User: The target is RNA 2',3'-cyclic phosphodiesterase from Rhodobacterales, possibly one domain of it: MRAFIAISLPAPVRQQLADLREALPFGRPVPEENLHLTLAFLDDQPESLLRDLHEQLSLIRAEPFELSLCGLGIFGGPKPRALFAEVEESEPLLSLHREVRRAARRVDLTLPRERFRPHVTLARLPGQLSPLRARQLQLYLENHIAAPLPGFRVEDFTLFHSILGRDGARHEELATYPLSRDPAEG

The starting design is a 69-residue minibinder: QEEREYKATLKLYIYEAFKKGEKEFDMEDLYKFLLRRFPDDKEKAEKIYEFFKENIELAKDYFEYYGER

Where does it sit?

Model: Binder helix 1 lies against the target's L137, Q138, L141, E142 and I145. Helix 4 meets the target's strands at F75, F84 and E86, and its loops at G77, R115 and R117. All structures and effects here come from computation, not experiment. Each variant is compared with the reference, the best design so far.

User: Binder Y15, in helix 1, rests on target L137, Q138 and L141. What does Y15F do?

Model: It ranks about the same, so Y15 stays. F15 keeps only the contact with target L141, and binder E16 loses its hydrogen bond to target Q138. The hydroxyl seems dispensable in this design.

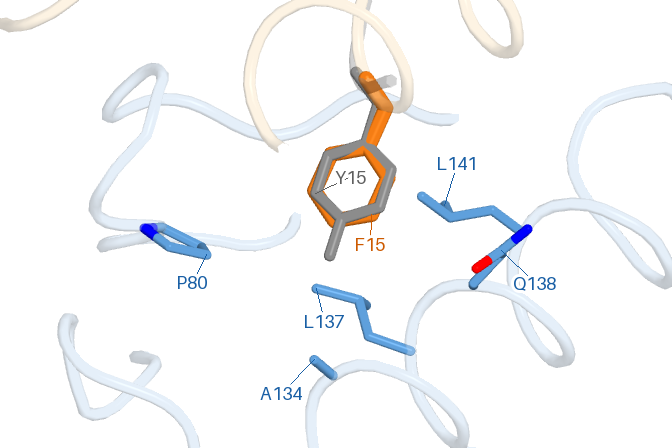
Y15F is shown with the old side chain gray, the new one orange, and target P80, A134, L137, Q138 and L141 blue. The close-ups each come from a single predicted structure, whose polar contacts are dashed; the text goes by what most predictions agree on, which may be fewer bonds.

User: One turn along, binder K19 hydrogen-bonds to target Q138. How does K19M fare?

Model: It is predicted to boost binding and becomes the reference. M19 lies against target P80, while binder Y15 gains a hydrogen bond to the backbone of target A134. A flexible nonpolar side chain probably suits the proline-bearing loop better than a charged one.

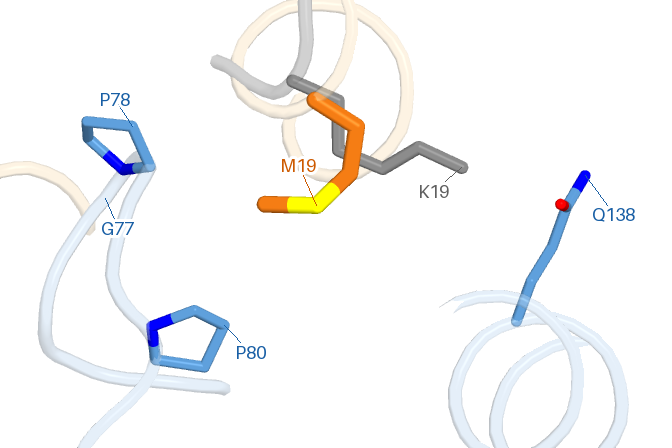
K19M is shown with target G77, P78, P80 and Q138.

User: The binder's terminal R69 only grazes target R81. What about R69Q?

Model: The ranking hardly moves, and R69 is kept. Q69 settles against target F75, apparently to little advantage.

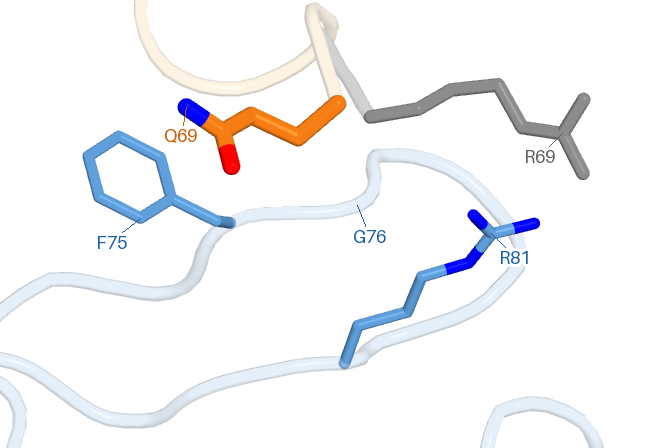
R69Q appears beside target F75, G76 and R81.

User: Binder E68, in helix 4, forms a salt bridge with target R117. What happens with E68S?

Model: The predicted effect is neutral, so the reference stands. S68 has no lasting target contact, while binder R4 gains a salt bridge to target E88. Either the old bridge matters little or the new one offsets its loss.

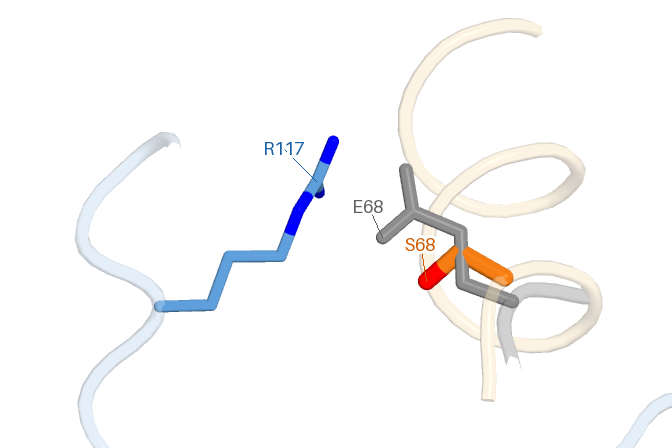
E68S is shown with target R117.

User: In helix 1, binder F18 leans on target G77 and P78. How does F18L compare?

Model: It ranks worse and is dropped. L18 reaches G77 but not P78, and binder Y15 shifts from target A134, L137 and Q138 toward G73 and I74. The flat ring may cover the loop better and help hold its neighbour in place.

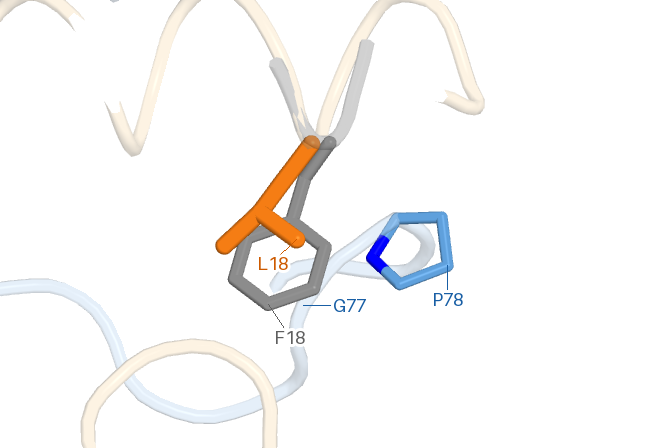
F18L appears with target G77 and P78.

User: Binder Y15 touches target L137, Q138 and L141 and bonds to the A134 backbone. What does Y15W do?

Model: That variant is less likely to bind, by the model, so tyrosine stays. W15 adds contacts with target I74, P80 and L129 but loses the hydrogen bond, and binder M19 comes off P80. Since phenylalanine is tolerated earlier, the likelier problem is a larger ring crowding its neighbours.

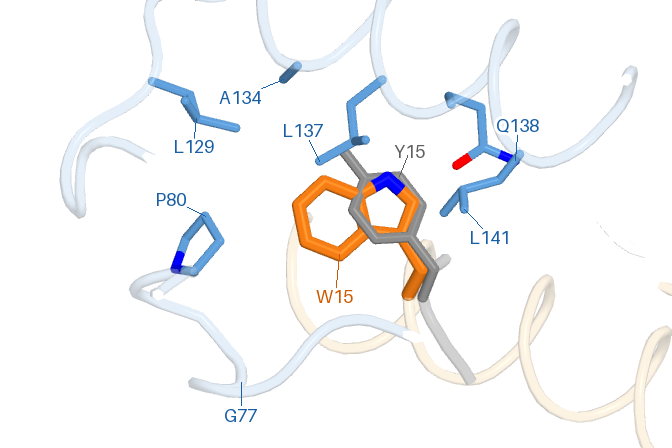
Y15W is shown among target P80, L129, A134, L137, Q138 and L141.

User: In helix 4, binder Y66 contacts target G73 and F84, hydrogen-bonds to E86, and pairs its backbone with G76 and G77. And Y66L?

Model: The predicted effect is positive, and Y66L joins K19M in the reference. L66 keeps the F84 contact and backbone pairing without bonding to E86. Salt bridges form from binder R4 to target E88 and from binder D61 to target R117, while binder E68 loses its bridge and Y15 loses target A134 and Q138. A smaller hydrophobic side chain may let the binder seat more favorably overall.

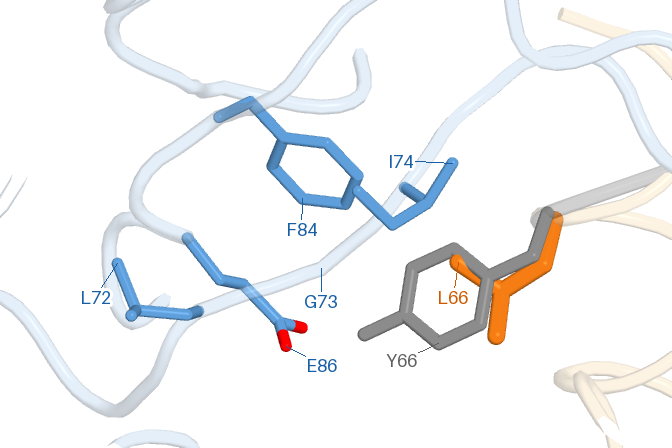
Y66L appears with target L72, G73, I74, F84 and E86.

User: Binder R37, in helix 2, makes no persistent contact with the target. What comes of R37L?

Model: It is predicted to diminish binding and is not kept. L37 also stays clear of the target, and binder R4 loses contact with target C70. The contacts offer no clear explanation.

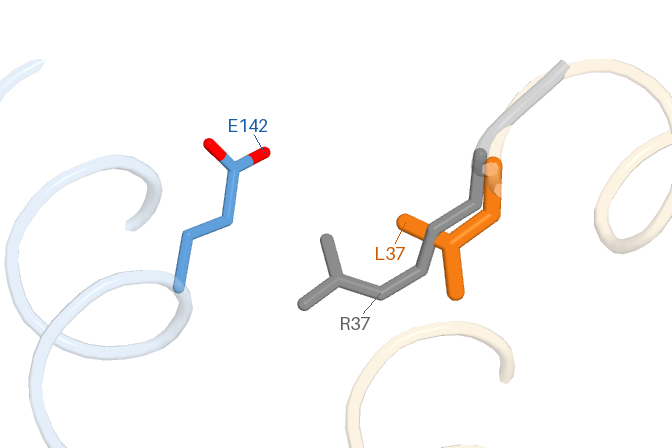
R37L is shown with target E142.

User: Binder A8, in helix 1, sits against target A146. How does A8N do?

Model: It ranks far better and is carried into the reference. N8 hydrogen-bonds to the backbone of target C70 and touches I145, while binder Y15 regains target A134 and Q138. The short amide probably has the right reach to satisfy an exposed backbone group on the target's strand.

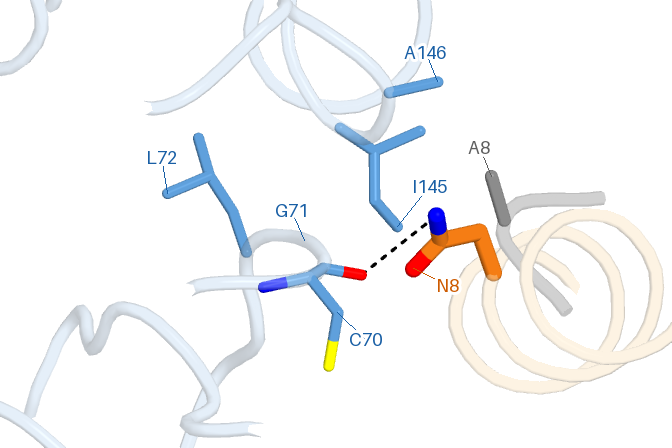
A8N appears with target C70, G71, L72, I145 and A146.

User: With binder N8 bonded to target C70 and touching I145, what does N8Y do?

Model: By the model, this variant is far less likely to bind, so N8 remains. Y8 lies on target I145 and A146 but makes no bond to C70. Alanine and tyrosine both lack that bond and both trail far behind, suggesting that it matters more than bulk.

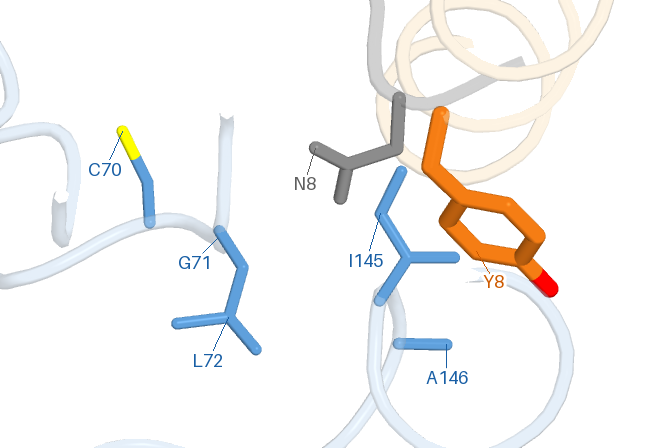
N8Y is shown with target C70, G71, L72, I145 and A146.

User: Binder E68 now has no stable partner on the target. What about E68K?

Model: It ranks level with the reference, which is unchanged. K68 finds no partner either. Binder K7 now touches target E86, and binder R69 sits near the like-charged target R81. Together with E68S, this suggests that charge at position 68 matters little.

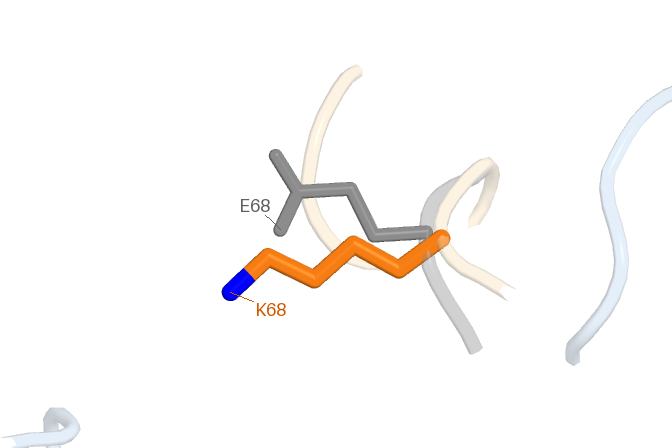
E68K is shown with no target residue near enough to draw.

User: In helix 1, binder R4 touches target C70 and forms a salt bridge with E88. How does R4Q fare?

Model: Predicted binding is essentially unchanged, and R4 stays. Q4 keeps the C70 contact without the bridge, and binder K11 slips off target I145. That salt bridge appears optional.

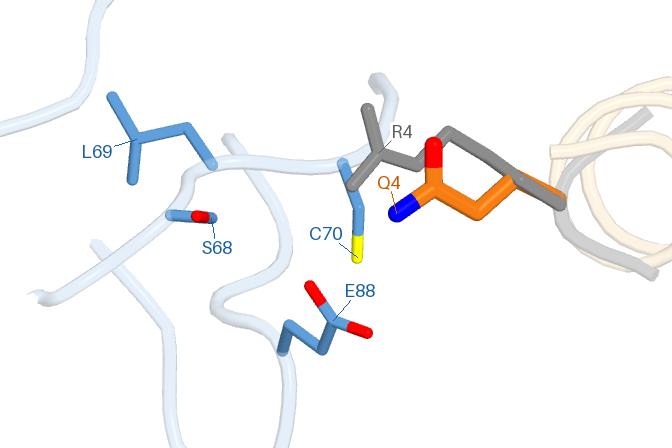
R4Q appears with target S68, L69, C70 and E88.

User: Binder R69 now rests on target F75, and its backbone bonds to target R81. What does R69Q do in this reference?

Model: The predicted effect is again neutral, so the mutation is left out. Q69 makes the same contacts, which evidently do not need arginine.

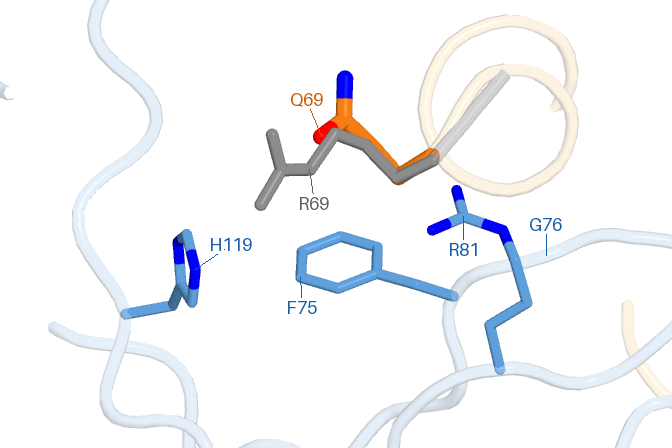
R69Q is shown with target F75, G76, R81 and H119.

User: Binder L12, in helix 1, nestles against target L141, E142 and I145. What happens with L12A?

Model: The predicted effect is strongly negative, and L12 is retained. A12 merely brushes I145, and binder K11 loses its contact there. Alanine is probably too short to cover this largely hydrophobic patch.

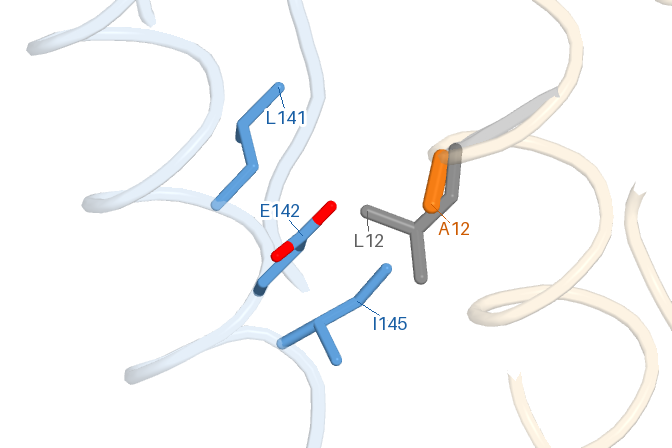
L12A appears with target L141, E142 and I145.

User: On the same helix, binder E16 only skims target Q138. How does E16Q compare?

Model: It ranks about the same and is not adopted. Q16 sits more closely on Q138 and binder Y15 reaches target I74, but binder K11 and L12 lose target I145. These shifts may cancel out.

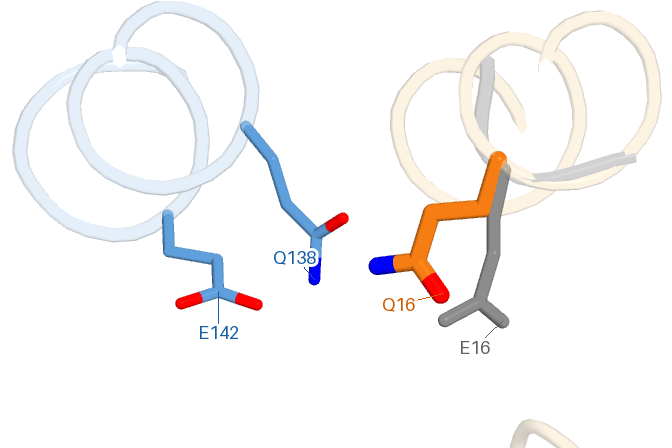
E16Q is shown with target Q138 and E142.

User: Which design comes out best?

Model: The one carrying A8N, K19M and Y66L, which ranks far better than the start and has a confidently predicted interface: QEEREYKNTLKLYIYEAFMKGEKEFDMEDLYKFLLRRFPDDKEKAEKIYEFFKENIELAKDYFEYLGER

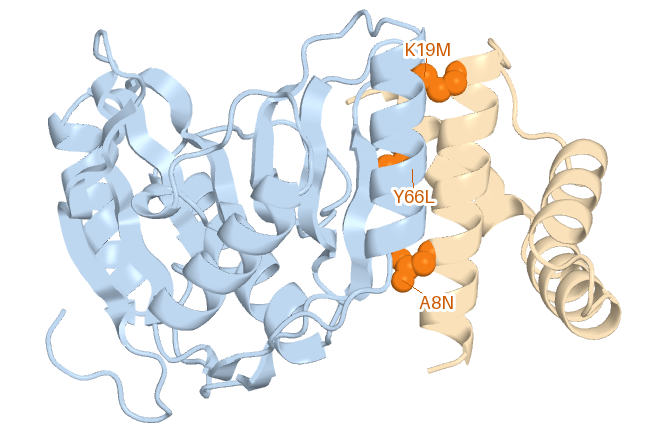
The whole final complex is shown with the target pale blue, the binder pale orange, and the side chains changed by A8N, K19M and Y66L as orange spheres.

User: What does this target want from a binder?

Model: In helix 1, the predictions most strongly favor asparagine at position 8, bonding to the target's C70 backbone, and leucine at 12, covering target L141 and I145. They also favor tyrosine or phenylalanine at 15, with phenylalanine at 18 and methionine at 19 against the target loop from G77 to P80.

In helix 4, they prefer leucine to tyrosine at 66, beside target F75 and F84. Binder K11, D61, Y62 and Y65 also make polar contacts in the modelled interface, though no variant tests them. Binder positions 4, 16, 68 and 69 tolerate the polar replacements tried.

The predictions argue against alanine or tyrosine at 8, alanine at 12, tryptophan at 15, and leucine at 18 or 37. Overall, they favor well-fitted nonpolar side chains and a hydrogen bond to the target's backbone over added bulk or changes of charge at the rim.